# Tuning a minibinder against a fish S100 protein

The target is protein S100 from teleost fish.

Target sequence: MKGTLSVLQLMMESAIDVLMSKFKVYAGADGSFETLSRDEFGKLVKSELPNFLQNAGDSVAIDELMRSLDKNNDGELSFIEFWQLIGHLARKHGGFNQ

Starting binder sequence: SNPSEAEAELKVDLAVEAGVLMSEAIYDKLLKTMPKKEARDKIEDHAGPLYVAILLLFKPAGKGDEAAEKFLKAFRKMLKAKQ

Co-folded model of the target and the binder:
Amino acid sequence: MKGTLSVLQLMMESAIDVLMSKFKVYAGADGSFETLSRDEFGKLVKSELPNFLQNAGDSVAIDELMRSLDKNNDGELSFIEFWQLIGHLARKHGGFNQ
Amino acid sequence: SNPSEAEAELKVDLAVEAGVLMSEAIYDKLLKTMPKKEARDKIEDHAGPLYVAILLLFKPAGKGDEAAEKFLKAFRKMLKAKQ
């Protein structure tokens, strides 16, 4: 029981660390490791989550979502904004609404 | 029967279980502080990044899509159980 719970915690930490690691890798492509540009987010999704981009309108939907979440209008996403954006994209693609 | 594949499948099941348990704990807290409709919307916002995180964790093993879909199915089952 206790060993099982510890393994479950480790697996979840690993999953979250992977998402954070991807953020850092793509954000670091232009020398900024703390924020992710709109272009870098698009590259991340295209490379890592290609199934999310199968419809012709998906790039427009991504742009609209990025604009709504980028409150400072600076074209850069913090990790928290990235977290929210990737989640909204997954909800729309994966049909979480039902 | 590949032992390496069986190990990978066990890791997927553990990650899915962990993600759903985390989501359930958060959802239970939200249900204490807001209407059910609002709590459900917020927990689905939380589950989206977990779906992606699990997908990416298992993508190198060729099990990313499978793991993410298992998580989604288990997450939906958890939500239905709390209706």
């Amino acid at each position: 029981m206790k060993g099982t719970l510890s393994v479950l915690q480790l697996m979840m930490e690993s999953a979250i660390d992977v998402l954070m690691s991807k953020f850092k890798v793509y954000a670091g492509a232009d020398g900024s490791f703390e924020t992710l540009s709109r272009d870098e987010f698009g590259k991340l999704v295209k490379s890592e989550l290609p199934n999310f981009l199968q419809n012709a309108g998906d790039s427009v939907a991504i742009d609209e979502l990025m604009r709504s979440l980028d409150k400072n209008n600076d074209g850069e996403l913090s990790f928290i904004e990235f977290w929210q954006l990737i989640g909204h994209l997954a909800r729309k693609h994966g049909g979480f609404n039902q | 029967s590949n032992p390496s594949e069986a190990e990978a499948e066990l890791k997927v099941d553990l990650a899915v279980e962990a993600g759903v348990l985390m989501s359930e704990a958060i959802y239970d807290k939200l249900l204490k502080t807001m209407p059910k409709k609002e709590a459900r919307d917020k927990i689905e916002d939380h589950a989206g990044p977990l779906y992606v995180a699990i997908l990416l964790l298992f993508k190198p093993a060729g099990k990313g899509d499978e793991a993410a879909e298992k998580f989604l199915k288990a997450f939906r089952k958890m939500l239905k159980a709390k209706q």

All structures and binding changes here are computed predictions, not lab measurements.

## Mutant 1

Q: Would you expect the binder mutation L56A to destabilise the complex?

A: Yes, it is likely destabilised by a wide margin, so the starting design remains the running best. Leu56, on binder helix 2, rests against target Glu48 and Leu49. With alanine there, no reliable binding arrangement emerges, perhaps because a methyl group covers too little of this patch.

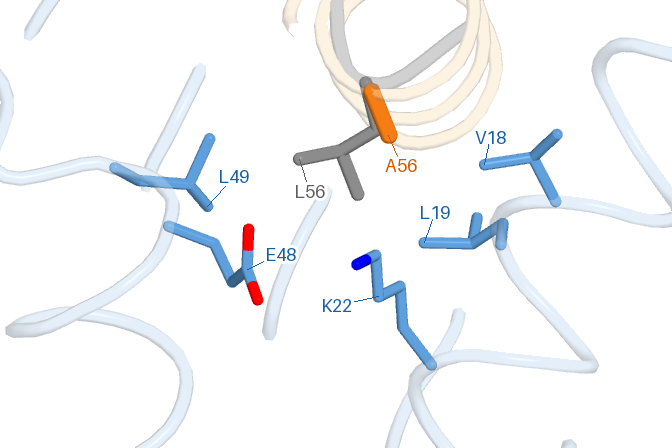
L56A laid onto the earlier design's pose, with the old side chain gray, the new one orange, and target Val18, Leu19, Lys22, Glu48 and Leu49 blue. Only one of the repeated predictions is pictured each time, with dashes for its possible hydrogen bonds; a bond that most other predictions lack is treated as absent in the text.

## Mutant 2

Q: True or false: with A18G, the binder no longer binds as well as the running best.

A: False; it is predicted to bind better, and A18G is carried forward. On binder helix 1, Ala18 presses against target Leu8 and Met12, which glycine only grazes. Binder Leu50 now meets target Trp83, and binder Ile54 replaces Met22 against target Met12, though binder Lys59 stops packing against target Glu48. Removing the methyl may let the helices settle more snugly.

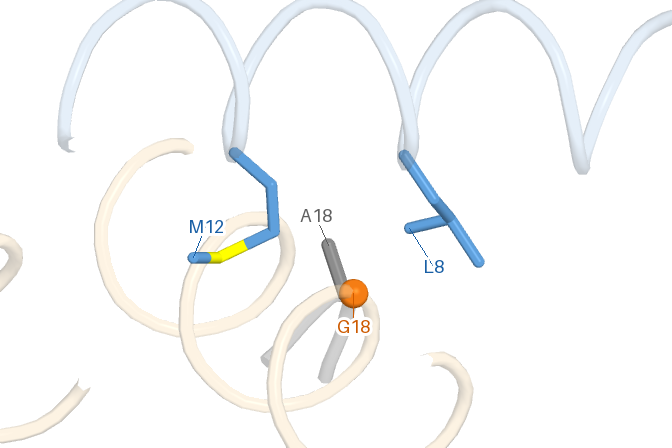
A18G beside target Leu8 and Met12.

## Mutant 3

Q: Should I expect A15L to boost binding?

A: No, expect a steep decline, so the mutation is dropped. The binder's Ala15, on helix 1, sits against target Met11, and with leucine the binder cannot be placed with confidence. Leucine suits methionine chemically, so bulk is the likelier problem.

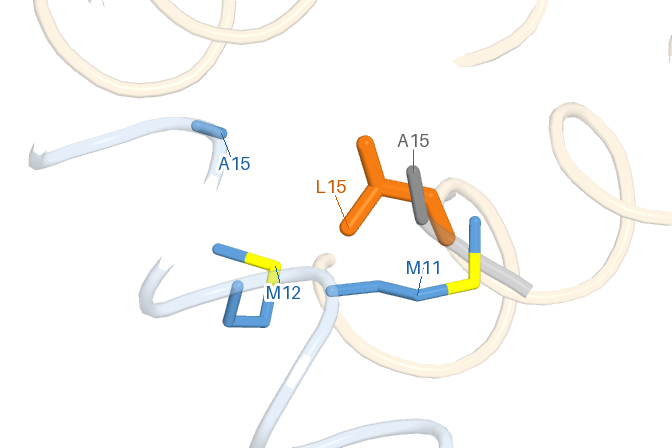
A15L facing target Met11, Met12 and Ala15.

## Mutant 4

Q: Are G19P and L57F tolerated together without loss of affinity?

A: No, predicted affinity falls sharply, and neither is kept. Binder Gly19 (helix 1) brushes target Met12, while binder Leu57 (helix 2) lies against target Ser14 and Ala15. The mutant has no convincing bound structure. Proline could disrupt the helix or phenylalanine could crowd the target, but their effects cannot be separated.

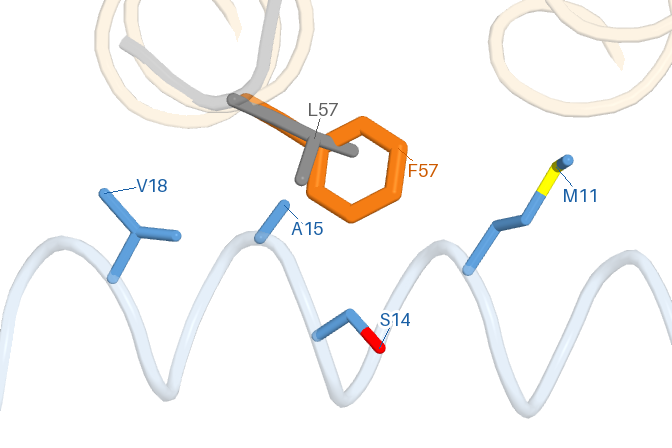
L57F near target Met11, Ser14, Ala15 and Val18.

## Mutant 5

Q: Is the P49A mutant a weaker or stronger partner for the target?

A: Stronger, the prediction says, and it becomes the running best. Pro49, on binder helix 2, contacts target Trp83 and Gly87; alanine keeps the Trp83 contact. Nearby, binder Asp45 gains a hydrogen bond and packing with target His88, and binder His46 reaches target Trp83. Alanine restores the backbone NH that proline lacks, which may give a more regular helix and position these neighbours better.

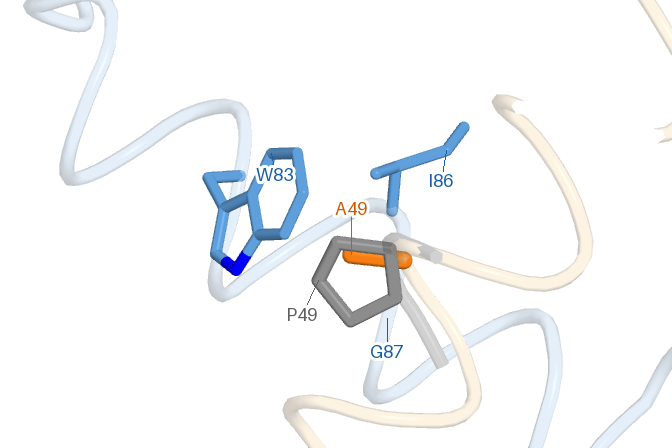
P49A opposite target Trp83, Ile86 and Gly87.

## Mutant 6

Q: Would you expect A49N to destabilise the complex?

A: Yes, severe destabilisation is likely, so Ala49 stays. The binder's alanine fits against target Trp83, whereas asparagine leaves no dependable picture of the complex. A larger, polar side chain probably suits this tight, greasy spot poorly.

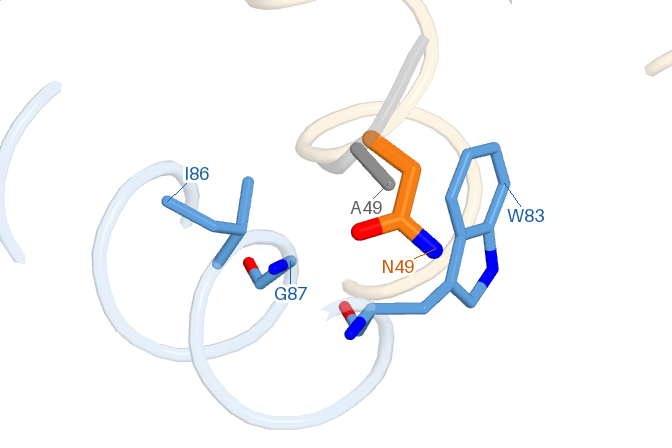
A49N beside target Trp83, Ile86 and Gly87.

## Mutant 7

Q: True or false: with L57K, the binder no longer binds as well as the running best.

A: False; predicted binding is about the same, and the running best keeps Leu57. Like leucine, lysine lies against target Ser14, Ala15 and Val18, and it adds a hydrogen bond to Ser14. Its long carbon chain plausibly stands in for leucine. Elsewhere, binder Leu50 picks up target Ile16, while binder Ala15 loses target Met11.

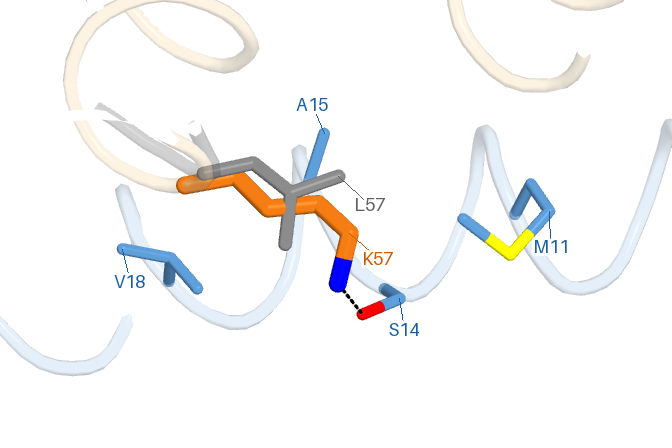
L57K alongside target Met11, Ser14, Ala15 and Val18.

## Mutant 8

Q: Should I expect A15L with A49G to boost binding?

A: No, expect a large decline; the pair is discarded. Binder Leu15 extends beyond target Met11 to Met12 and Ala15, while binder Gly49 only skims target Trp83, where alanine packs. The binder gains packing with target Ile16 but loses it with Val7, Ser14 and His88. Since A15L also fares badly alone, it is the main suspect, possibly wedging the surfaces apart.

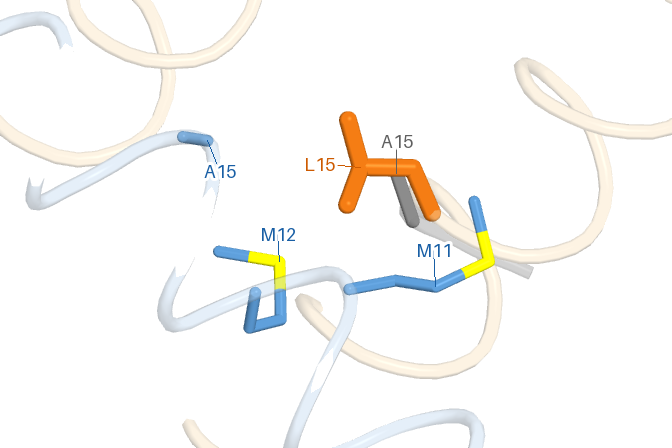
A15L next to target Met11, Met12 and Ala15.

## Mutant 9

Q: Is A49Y tolerated without loss of affinity?

A: No, a heavy loss is predicted, and alanine is retained. Replacing the binder's methyl against target Trp83 with a phenol ring leaves its placement uncertain. Aromatic rings can pair well with tryptophan, but there seems to be no room here.

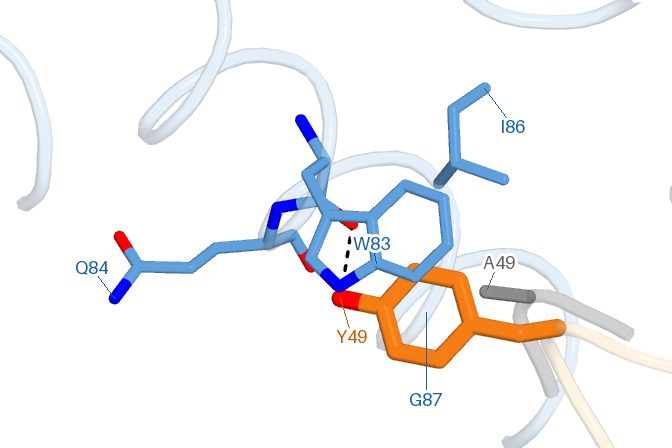
A49Y facing target Trp83, Gln84, Ile86 and Gly87.

## Mutant 10

Q: Is the mutant with E17M and D41F a weaker or stronger partner?

A: Apparently neither: computed binding hardly moves, so the running best stands. On binder helix 1, Met17 touches target Leu8 as glutamate does. On helix 2, Phe41 trades Asp41's salt bridge with target Arg91 for packing against it. Neither charge looks essential, although opposing effects could be cancelling.

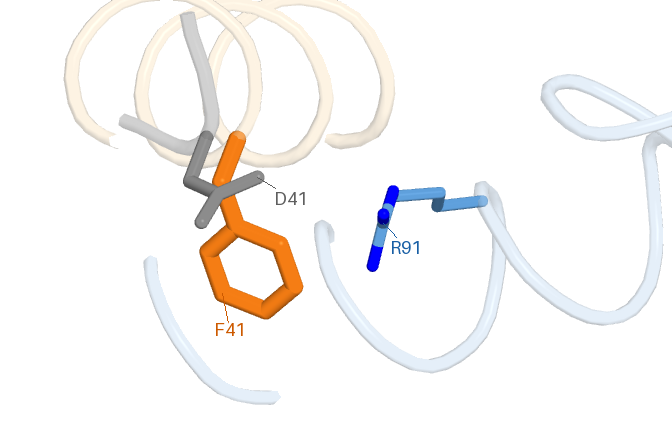
D41F beside target Arg91.

## Mutant 11

Q: Would you expect G18L with H46F to destabilise the complex?

A: Yes, it is likely much less stable, and both are dropped. Binder Leu18 packs against target Leu8 and Met12, which glycine hardly reaches, and Phe46 on helix 2 keeps histidine's contact with target Trp83. However, binder Leu14, Ala15 and Glu17 lose target Val7, Met11 and Leu8, respectively. This suggests leucine props helix 1 away, though H46F may contribute.

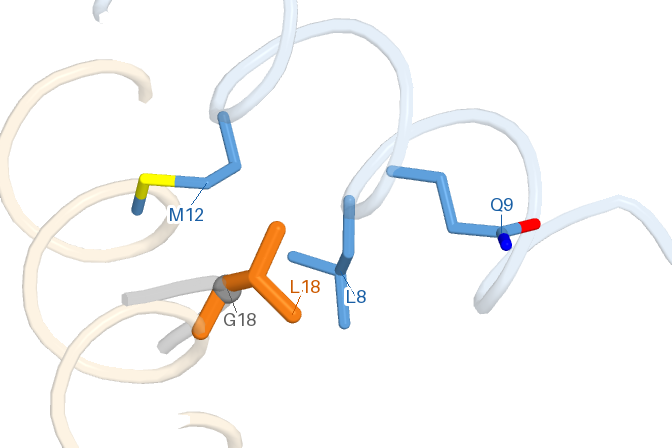
G18L near target Leu8, Gln9 and Met12.

## Mutant 12

Q: True or false: with E44M and L72V, the binder no longer binds as well as the running best.

A: False; modelled binding improves, and both mutations are adopted. On binder helix 2, Met44 gives up glutamate's salt bridge with target Arg91 but still packs there, and also reaches target Phe96. On helix 3, Val72 keeps leucine's contact with Phe96. Binder Tyr51 gains target Gly94, and binder Lys59 forms a salt bridge with target Glu48. Better hydrophobic cover for Phe96 may explain the gain, but neither mutation is tested alone.

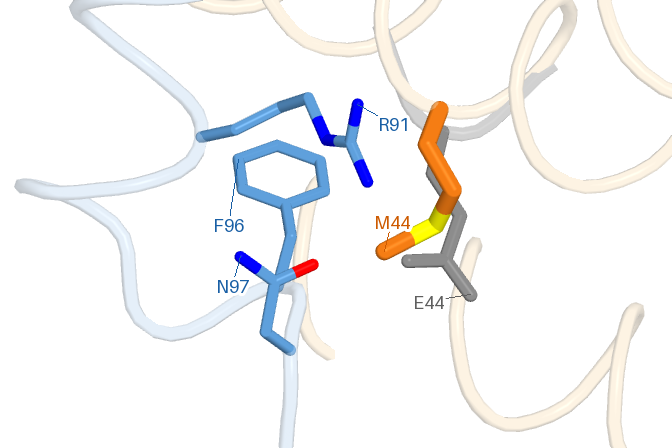
E44M with target Arg91, Phe96 and Asn97.

## Mutant 13

Q: Should I expect L57V to boost binding?

A: No, expect a major decline, so leucine stays. Binder Leu57 contacts target Ser14 and Ala15, while valine contacts Ala15 and Val18. Valine is shorter and less comfortable in helices than leucine or lysine, both of which reach Ser14, so either property could matter.

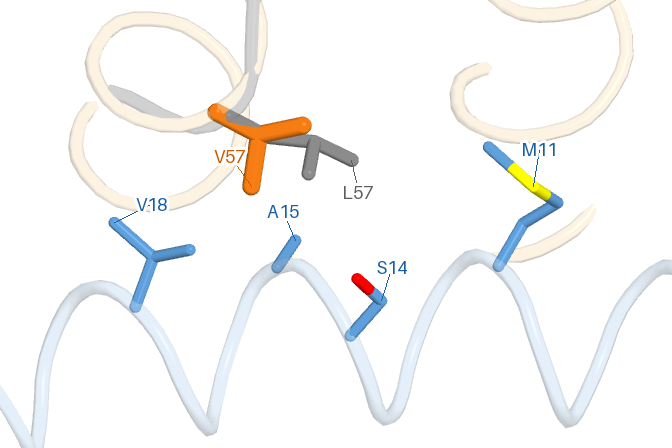
L57V opposite target Met11, Ser14, Ala15 and Val18.

## Mutant 14

Q: Is A49G alone tolerated without loss of affinity?

A: Yes, predicted affinity is roughly unchanged, though the running best keeps alanine. Glycine exchanges packing against target Trp83 for glancing contacts with Leu19, Trp83 and Gly87, and binder Tyr51 gains target Ala90. Smallness seems to be what counts here, which further implicates A15L in mutant 8.

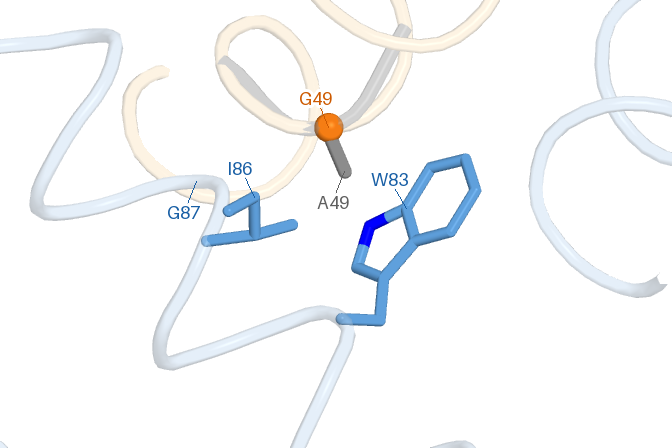
A49G near target Trp83, Ile86 and Gly87.

## Mutant 15

Q: Do G19Y and L56Y make the binder a weaker or stronger partner?

A: Far weaker, by prediction, and neither is kept. Binder Gly19 lies just within reach of target Met12, and binder Leu56 now sits loosely among target Val18, Leu19, Lys22, Glu48 and Leu49. With two tyrosines, no trustworthy complex emerges. Either ring might be too bulky.

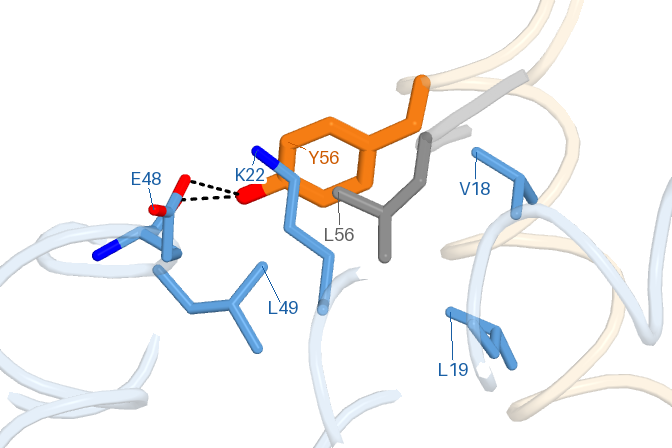
L56Y among target Val18, Leu19, Lys22, Glu48 and Leu49.

## Mutant 16

Q: Would you expect F71H to destabilise the complex?

A: Yes, it is likely destabilised, so Phe71 stays. This residue on binder helix 3 lightly touches target Phe96, whereas histidine makes no consistent target contact. The salt bridge from binder Lys59 to target Glu48 also disappears. These contacts do not clearly explain the decline; the more polar ring may disturb the binder's own packing.

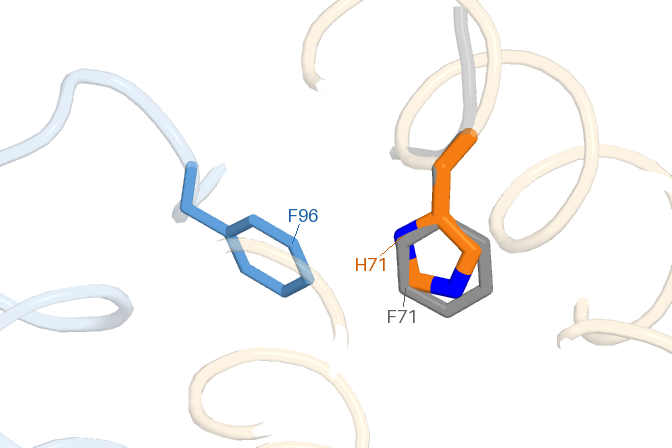
F71H near target Phe96.

## The best design

Mutant 12, carrying A18G, E44M, P49A and L72V, is best overall. Its interface is confidently modelled, and it is predicted to bind far better than the starting design.

Final binder sequence: SNPSEAEAELKVDLAVEGGVLMSEAIYDKLLKTMPKKEARDKIMDHAGALYVAILLLFKPAGKGDEAAEKFVKAFRKMLKAKQ

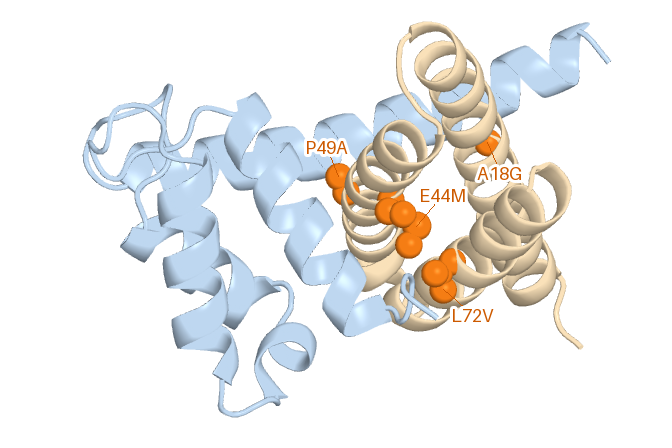
The final complex, with the target pale blue, the binder pale orange, and side chains that differ from the start as orange spheres.

## What this target wants from a binder

The predictions favour a largely hydrophobic interface centred on binder helix 2. Its Leu50, Tyr51, Val52, Ala53 and Leu55, never mutated here, cover a target surface that includes Ile16, Leu19, Leu49, Phe52, Trp83 and Ile86. Binder Met44, Ala47, Tyr51, Val72 and Phe75 surround target Phe96. Salt bridges link binder Asp41 and Asp45 to target Arg91, and binder Lys59 to target Glu48, although hydrophobic residues at binder positions 41 and 44 can also sit against Arg91.

Where the helices approach closely, the predictions favour small binder residues: alanine at 15, glycine at 18, and alanine or glycine at 49. Elsewhere they favour larger ones: leucine at 56, leucine or lysine at 57, and phenylalanine at 71.

They argue against leucine at 15; proline, asparagine or tyrosine at 49; alanine at 56; valine at 57; and histidine at 71. G18L, G19P, G19Y, H46F, L56Y and L57F appear only in poorly performing pairs, so the case against each is less certain.